# Design review: an antibody Fv against a Moritella metal-binding protein

The target was a metal-binding protein from Moritella, or possibly one domain of it. The site spanned helices, a short strand and nearby loops, combining nonpolar side chains with lysines and glutamates.

Target sequence: MTESIHGREIVALLAAQSQGMKEAELLNLIGKQFPQDLFHTCKIKGMDKAQILANMMTKGRIVEKNSVLVAETSCGCKNK

Starting Fv: VH: EVQLVESGGGLIQPGGSLRLSCAASGLTEDVPVSSWVRQAPGKGLEWVSVIISEIRRYYADSVKGRFTISRDNSKNTLYLQMNSLRAEDTAVYYCARRFGNDVSWGQGTLVTVSS VL: DIQMTQSPSSLSASVGDRVTITCQASQDNILALNWYQQKPGKAPKLLIYDTDNLATGVPSRFSGSGSGTDFTFTISSLQPEDIATYYCQQFNYVVSTFGQGTRLEIK

Predicted structure:
């Protein structure tokens, strides 16, 4: 009931989608899969689904390509 | 490396409109989370707006309803449409784009709103 | 909106000194807390993200810590090139707020 879901679970959910997903569809899927709407990372707690998605996109774990969101298989190291 | 160049600043009367642009070079095909931050002369930094995705855009209360953030991914360009400008909007406007552990900033473009 | 209050507003220190700047949030629901350096006439530069992570290429003399509403930025041994204004920033992935800034000068 109060179980918080790590953001890696969001990345994994998206990675299972062979062609990525539009953001609205992903948010709906997250809401269905994790109805408690409570997420965290190692450093940040107390996020809802929109916030954890924004966190994953800010960190490069989820990226927008061709108007869909896709899971990034690398660590998101763009500076090398 | 990513380089950002803002343009579109200038002198405008209160109530006027301006569109700022932030052109990027060196970007990959990924579309980064992008922001506008402003700084009034001699003052601190003030967040203005962020675009996280095509459908998720957010604004500071001070600009909500007057400013619109957008982007054109085919041109690697971020925009800020500023309407109903006020004297307190006078500032240098910076664009910032975040890639993982990095944030790239432009050099800023000055907007002066004065009668 | 969440307000971020930095202390002190300015300070003067000698090369080699340990410098500490604090940032206090008006609410305990902030998520990401970042620190920026801005040198005169330049755009800001990210130093610390998510409380305590060094940004790429940032010297290890810079560090961050904190939780809840109280956050600290530290320069372990001040260098001449550290003359700048420092800002904290919170981001809850919807809105963001900067602190008012701390001007750091060398004696």
């Amino acid at each position: 009931m109060t179980e918080s879901i790590h953001g890696r679970e969001i990345v994994a959910l998206l990675a299972a989608q062979s062609q990525g997903m539009k953001e609205a569809e992903l948010l709906n899927l997250i809401g269905k899969q994790f109805p408690q709407d409570l997420f965290h990372t190692c450093k940040i707690k107390g996020m809802d689904k929109a916030q954890i998605l924004a966190n994953m996109m800010t960190k490069g774990r989820i990226v927008e390509k061709n108007s869909v969101l896709v899971a990034e298989t690398s660590c998101g190291c763009k500076n090398k | 490396e990513v380089q950002l160049v803002e343009s579109g600043g200038g002198l405008i009367q209160p109530g006027g409109s301006l569109r700022l642009s932030c052109a990027a070079s060196g970007l990959t095909e990924d579309v980064p989370v992008s922001s506008w931050v402003r700084q009034a002369p001699g003052k601190g930094l003030e967040w203005v707006s962020v675009i996280i995705s095509e459908i998720r855009r957010y604004y500071a209360d001070s600009v909500k309803g007057r400013f619109t953030i957008s982007r054109d991914n085919s041109k690697n360009t971020l925009y800020l449409q500023m309407n109903s400008l006020r004297a307190e909007d006078t500032a240098v406007y910076y664009c910032a784009r975040r890639f993982g552990n990095d944030v790239s900033w432009g050099q800023g473009t000055l907007v002066t709103v004065s009668s | 909106d969440i307000q971020m209050t930095q202390s002190p507003s300015s300070l003067s220190a000698s090369v080699g000194d340990r410098v500490t700047i604090t940032c206090q949030a008006s609410q305990d629901n902030i998520l990401a807390l970042n620190w920026y350096q801005q040198k005169p006439g330049k755009a800001p530069k990210l130093l610390i993200y998510d409380t305590d992570n060094l940004a790429t290429g940032v010297p290890s003399r810079f560090s961050g810590s904190g939780s809840g509403t109280d956050f600290t930025f530290t320069i372990s041994s001040l260098q001449p090139e550290d003359i700048a204004t420092y800002y904290c920033q919170q981001f809850n992935y919807v809105v963001s707020t900067f602190g008012q800034g701390t001007r750091l000068e060398i004696k």

Every structure and effect on binding here was computed, so each is a plausible guess and none is a measurement. Numbering runs sequentially along each chain, and binder residues are marked heavy or light.

In the starting model, the heavy chain met target E23, A54, M57 and the strand from V63 to K65. The light chain covered the target loop from K43 to M47 and reached Q51, N55 and K59. Each variant was compared with the reference, meaning the best design up to that point.

## Heavy D30Q and heavy V33Y

In CDR-H1, heavy D30 lay against target V63 and formed a salt bridge with K65, though it sat near the like charge of E72. Heavy V33 touched target M57. Checked in silico, the pair looked like a downgrade. No reliable pose emerged, so removing the charge and adding a bulky ring both remained possible causes.

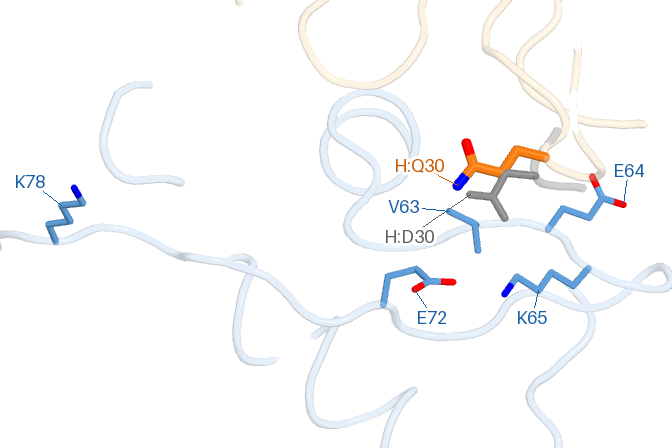
Heavy D30Q near target V63, E64, K65 and E72, with the old side chain gray, the new one orange and target residues blue. These views use one predicted model apiece and draw its polar contacts as dashes; the discussion ignores those that don't recur across predictions.

## Heavy I52L and light Y93G

Heavy I52 in CDR-H2 rested on target A54. Light Y93 in CDR-L3 spread across target M47, Q51, A54 and N55, hydrogen bonding to N55. The variant's predicted interaction lost strength against the reference. It could not be placed with confidence, and although deleting the ring was the larger chemical change, the two effects were not separated.

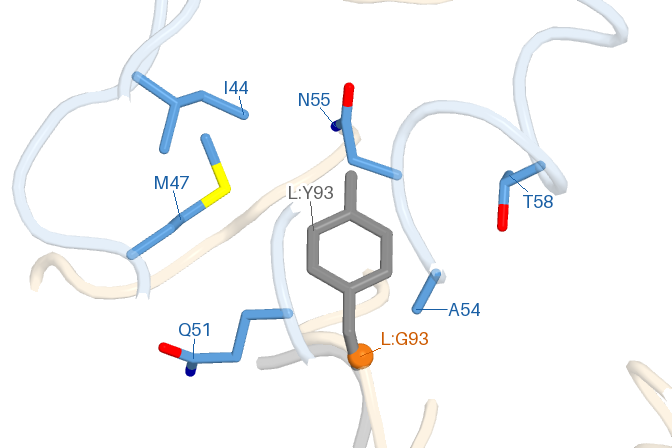
Light Y93G beside target M47, Q51, A54 and N55.

## Heavy V31S

Heavy V31 leaned on target E64, and their backbones shared a hydrogen bond. Serine was judged likely detrimental to binding, and its contacts were uncertain. Since serine can make the same backbone bond, valine's packing or its preference for an extended backbone may have mattered.

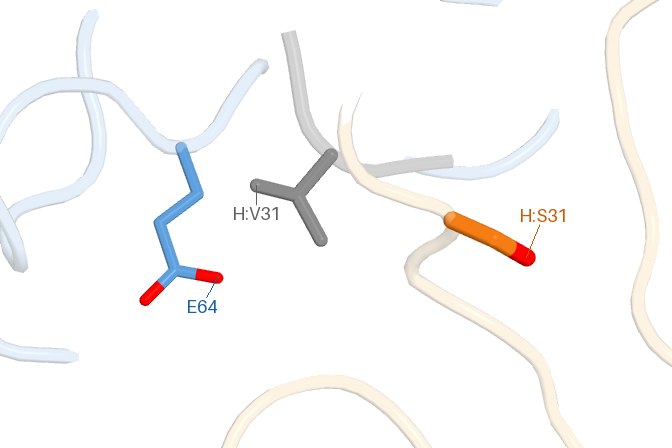
Heavy V31S next to target E64.

## Heavy I52P and heavy G100R

Heavy I52 contacted target A54, while heavy G100 in CDR-H3 only grazed target T58 and K59. With both mutations, predicted affinity decreased, and the model gave no dependable pose. Proline could have distorted CDR-H2, or arginine could have been crowded or repelled near target K59.

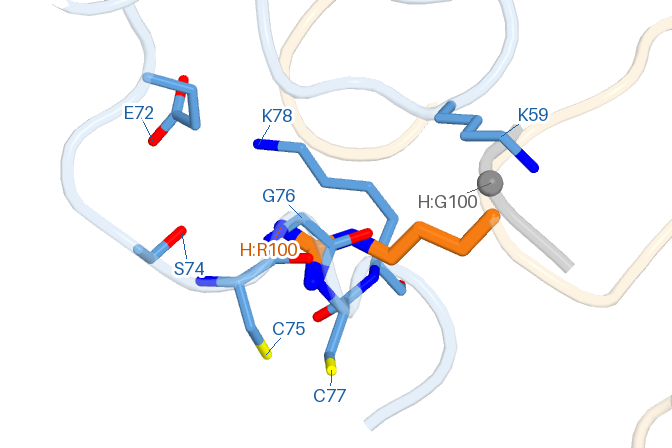
Heavy G100R, laid onto the earlier design's pose, near target K59, E72 and S74 through K78.

## Light Y93G

This mutation alone removed the ring that covered target M47, Q51, A54 and N55. In silico, it looked like a poorer binder, with no well-defined placement. Glycine presumably gave up both the packing and the hydrogen bond to target N55. This loss could also explain the earlier pairing, leaving the effect of heavy I52L unknown.

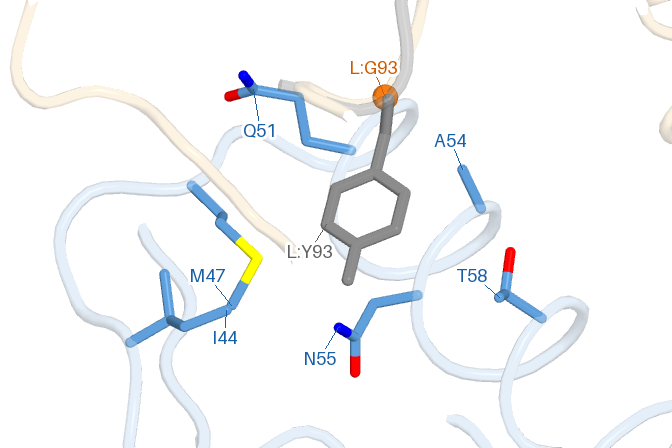
Light Y93G with target I44, M47, Q51, A54, N55 and T58.

## Heavy R56L

Heavy R56 in CDR-H2 formed a salt bridge with target E23. With leucine there, the modelled interaction gained strength, and the variant became the reference.

Heavy L56 settled against target A50, L53 and A54, and the pose shifted. Heavy S53 now touched target M57, while heavy I55 gained packing on target L27 and a backbone hydrogen bond to E23. Heavy V33 left target M57, heavy R98 lost its packing on target T58, and light D52 lost its salt bridge with target K43. Covering a nonpolar helix face apparently outweighed the lost charge pairs, which often contribute little when exposed to water.

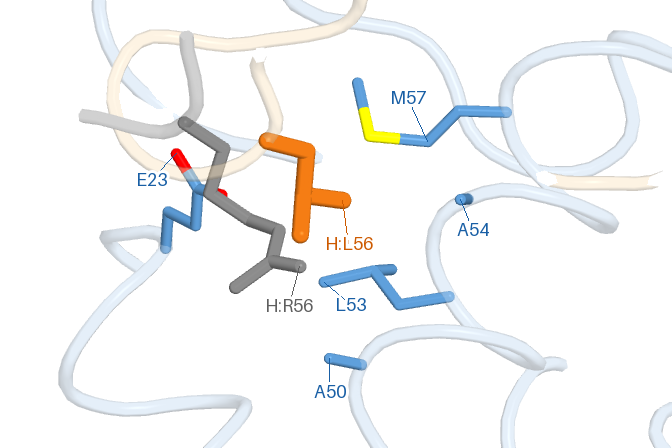
Heavy R56L among target E23, A50, L53, A54 and M57.

## Light Y93G on the heavy L56 background

In the shifted pose, light Y93 lay on target I44, M47 and Q51. Relative to the new reference, glycine was likely harmful to binding. It only brushed target A54, which suggested that the ring supplied useful packing in both poses.

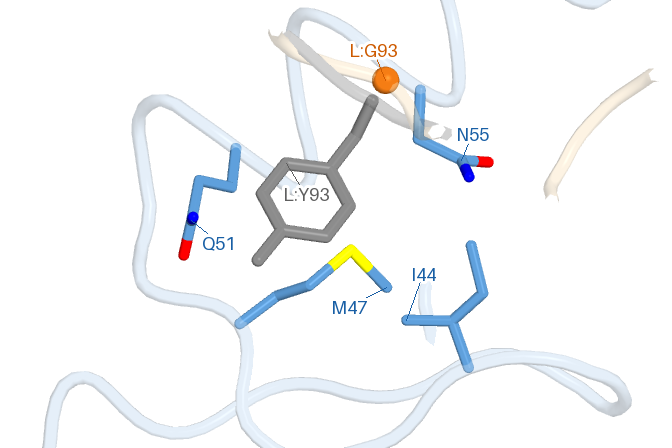
Light Y93G near target I44, M47, Q51 and N55.

## Light N92E

Light N92 in CDR-L3 made only glancing contact with target I44. As a result of the mutation, computed affinity fell. A charge beside a nonpolar residue may have been unfavorable, but there was no trustworthy pose to support that explanation.

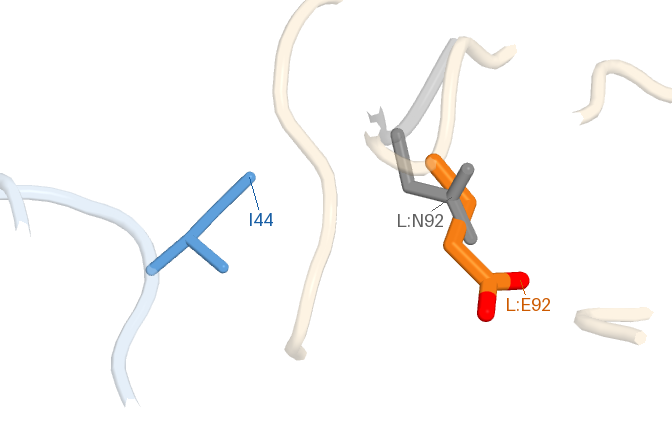
Light N92E beside target I44.

## Heavy R98V and light D50H

Heavy R98 in CDR-H3 scarcely reached target T58, whereas light D50 in CDR-L2 formed salt bridges with target K43 and K59. The computational check pointed to a large downgrade and left the pose unresolved. Removing the acid between those lysines was a plausible cause, though heavy R98V might also have altered its own loop.

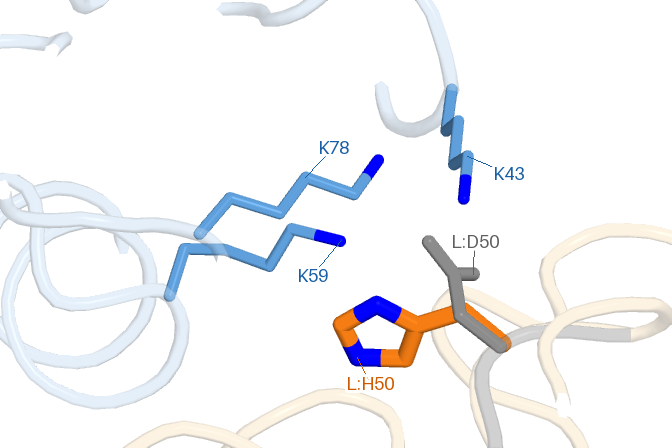
Light D50H, laid onto the earlier design's pose, with target K43, K59 and K78.

## Heavy I52Y

Heavy I52 sat against target A54 and M57. The tyrosine variant's predicted interaction was weaker than that of the reference.

Tyrosine kept the same partners, but contacts moved elsewhere. Heavy S53 traded packing on target M57 for E23, light Y93 gained target A54 and T58, and light L31 lost target N55 and T58. The larger ring may have nudged the interface out of fit, although these exchanges did not clearly explain the result.

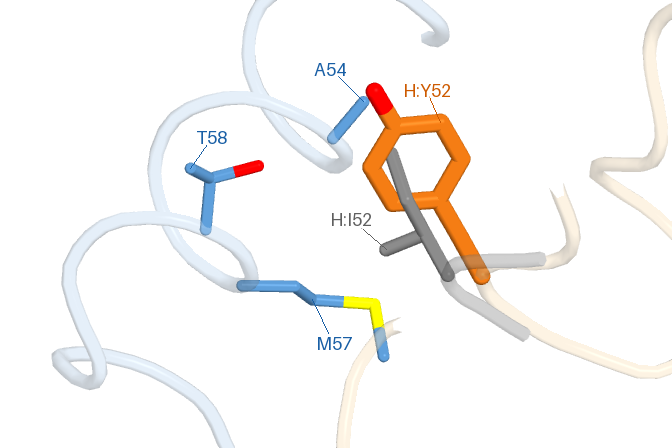
Heavy I52Y against target A54, M57 and T58.

## Heavy E54S and light F91L

Heavy E54 made a backbone hydrogen bond to target E23, and light F91 had no consistent target contact. Together, the mutations were likely very detrimental to binding. No firm pose was found, and the old contacts offered little explanation. Either residue might have supported the shape of its loop.

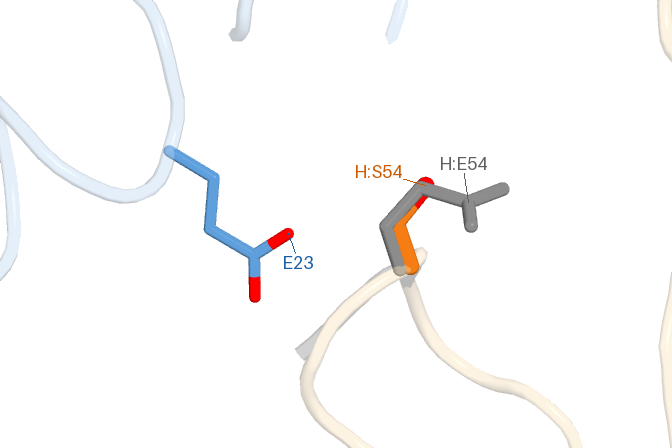
Heavy E54S next to target E23.

## Heavy Y58L and light I30T

Heavy Y58 skimmed target A50 and A54, and light I30 lightly touched target K43 and I44. With these mutations, expected affinity dropped sharply, and the new contacts could not be assigned. Such marginal contacts did not account for so large a loss, so a structural role within the Fv was possible.

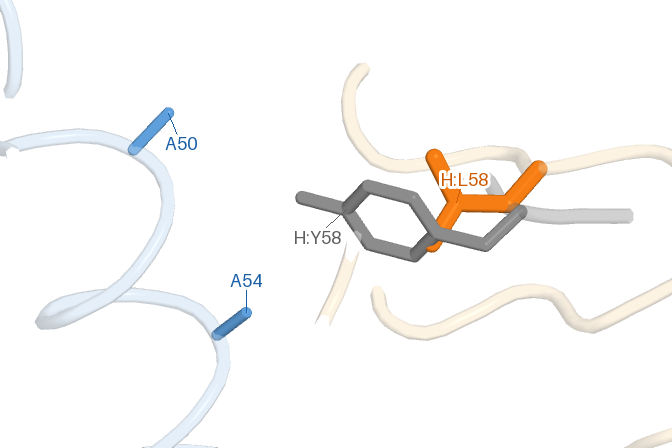
Heavy Y58L near target A50 and A54.

## Heavy I55R and light N92W

Heavy I55 lay against target E23, A24 and L27, with a backbone hydrogen bond to E23. Light N92 just reached target I44. Evaluated in silico, the pair looked like a much poorer binder and had no credible pose. Either a charge near target L27 or a bulky ring in CDR-L3 could have been responsible.

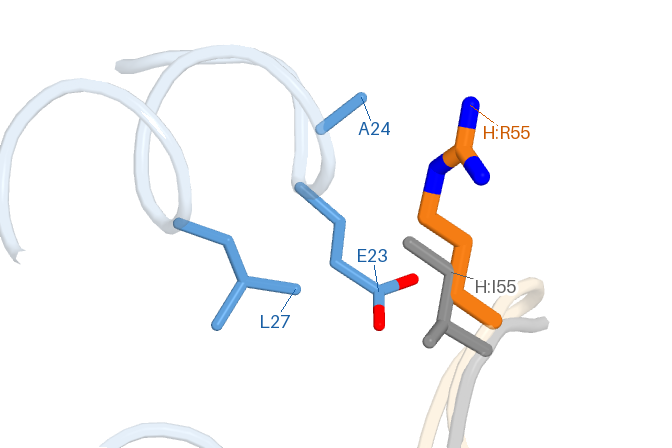
Heavy I55R with target E23, A24 and L27.

## Light T51D

Light T51 in CDR-L2 had no persistent contact with the target. With aspartate, the predicted interaction gained strength over the reference, and the mutation was carried forward alongside heavy R56L.

Light D51 took over the salt bridge to target K43 from light D50, which stayed paired with target K59. Giving each lysine its own acid probably worked better than sharing one between them.

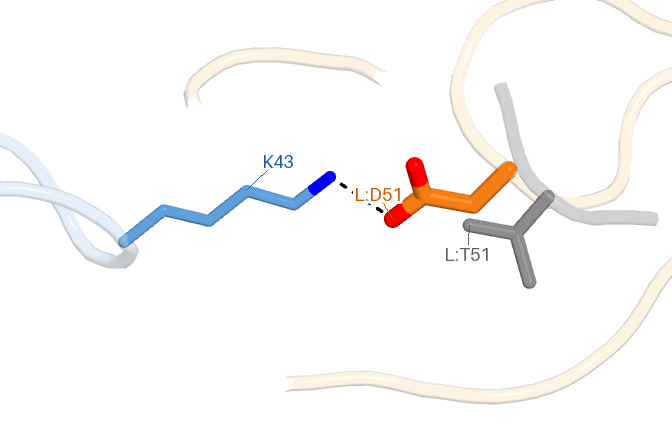
Light T51D beside target K43.

## Light L31D and light V94S

Light L31 in CDR-L1 touched target I44, N55, T58 and K59 and made a backbone hydrogen bond to K43. Light V94 grazed target Q51. The pair was likely beneficial for binding, and both mutations entered the reference.

Light D31 kept the backbone bond and the packing on target I44 and K59, adding a hydrogen bond to N55 and a salt bridge with K59. Light S94 had no stable contact. Elsewhere, heavy D30 gained packing on target V63, and light N29 hydrogen bonded to the backbone of target K45. Aspartate seemed suited to these polar, positive surroundings, but its contribution was not isolated.

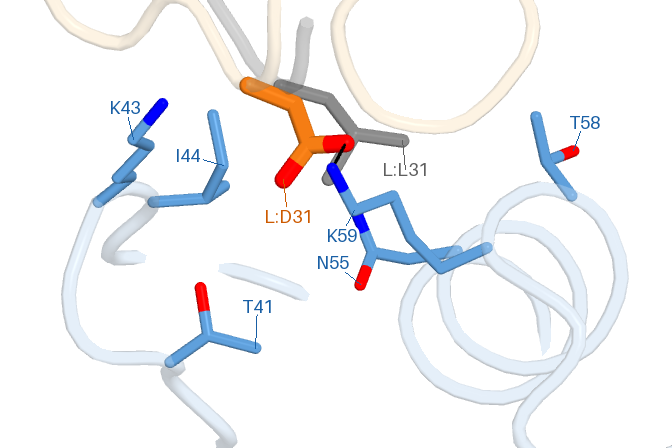
Light L31D among target K43, I44, N55, T58 and K59.

## Heavy D30M and heavy I55R

Heavy D30 rested on target V63 and K65, forming a salt bridge with the lysine. Heavy I55 still touched target E23, A24 and L27, with its backbone bond to E23. As a result of the pair, predicted affinity increased, and this variant became the reference.

Heavy M30 retained only target V63, and heavy R55 only the packing on target E23 and A24. Heavy Y58 settled onto target A54, and light D31 exchanged packing on target K59 for a backbone hydrogen bond. Light Y93 left target Q51 and replaced light N29 in bonding to the backbone of target K45.

Both mutated positions lost contacts, so the gain may have come from the adjustments elsewhere, and neither mutation could be credited alone. Heavy R55 being tolerated here cast suspicion on light N92W in the earlier pair, although the reference had since changed.

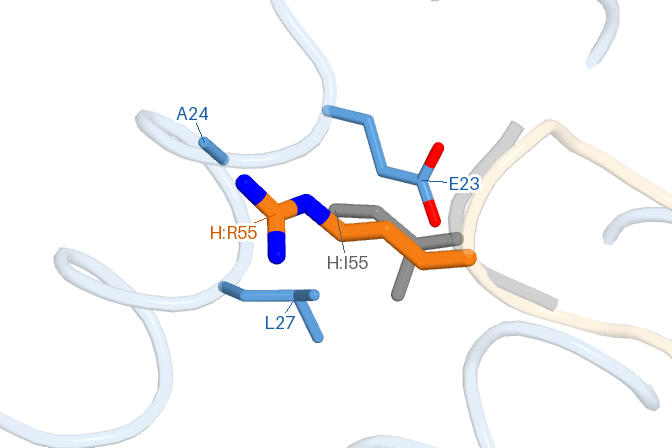
Heavy I55R beside target E23, A24 and L27.

## The best design

The best design combined heavy D30M, I55R and R56L with light L31D, T51D and V94S. It was predicted to bind far better than the starting Fv, and its interface was modelled with confidence.

Final Fv: VH: EVQLVESGGGLIQPGGSLRLSCAASGLTEMVPVSSWVRQAPGKGLEWVSVIISERLRYYADSVKGRFTISRDNSKNTLYLQMNSLRAEDTAVYYCARRFGNDVSWGQGTLVTVSS VL: DIQMTQSPSSLSASVGDRVTITCQASQDNIDALNWYQQKPGKAPKLLIYDDDNLATGVPSRFSGSGSGTDFTFTISSLQPEDIATYYCQQFNYSVSTFGQGTRLEIK

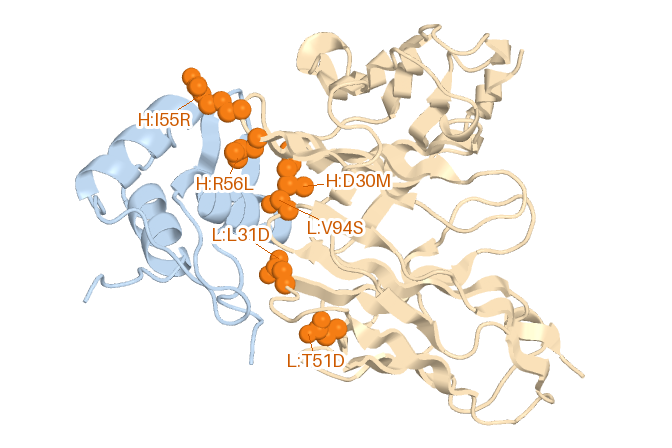
The whole final complex, with the target pale blue, the binder pale orange and side chains that differ from the start as orange spheres.

## What this target wants from a binder

On the heavy chain, the predictions favored medium-sized aliphatic side chains against the target helix: L56 on target A50, L53 and A54, and I52 on target A54 and M57. They also preferred valine to serine at heavy position 31, along target E64. Heavy S53 hydrogen bonded to target E23 and heavy R71 paired with target E64, but neither was varied.

On the light chain, the predictions favored acids facing the target's lysines, with light D31 and D50 at target K59, light D51 at target K43, and the untested light D52 at target K80. They also favored keeping the ring of light Y93 over target I44 and M47.

The single mutations to avoid, as modelled, were heavy V31S, heavy I52Y, light N92E and light Y93G. The largest predicted losses came from pairs: heavy R98V with light D50H, heavy E54S with light F91L, heavy Y58L with light I30T, and heavy I55R with light N92W. Blame within each pair stayed unresolved, but sparse target contact was no assurance that a residue could be replaced safely.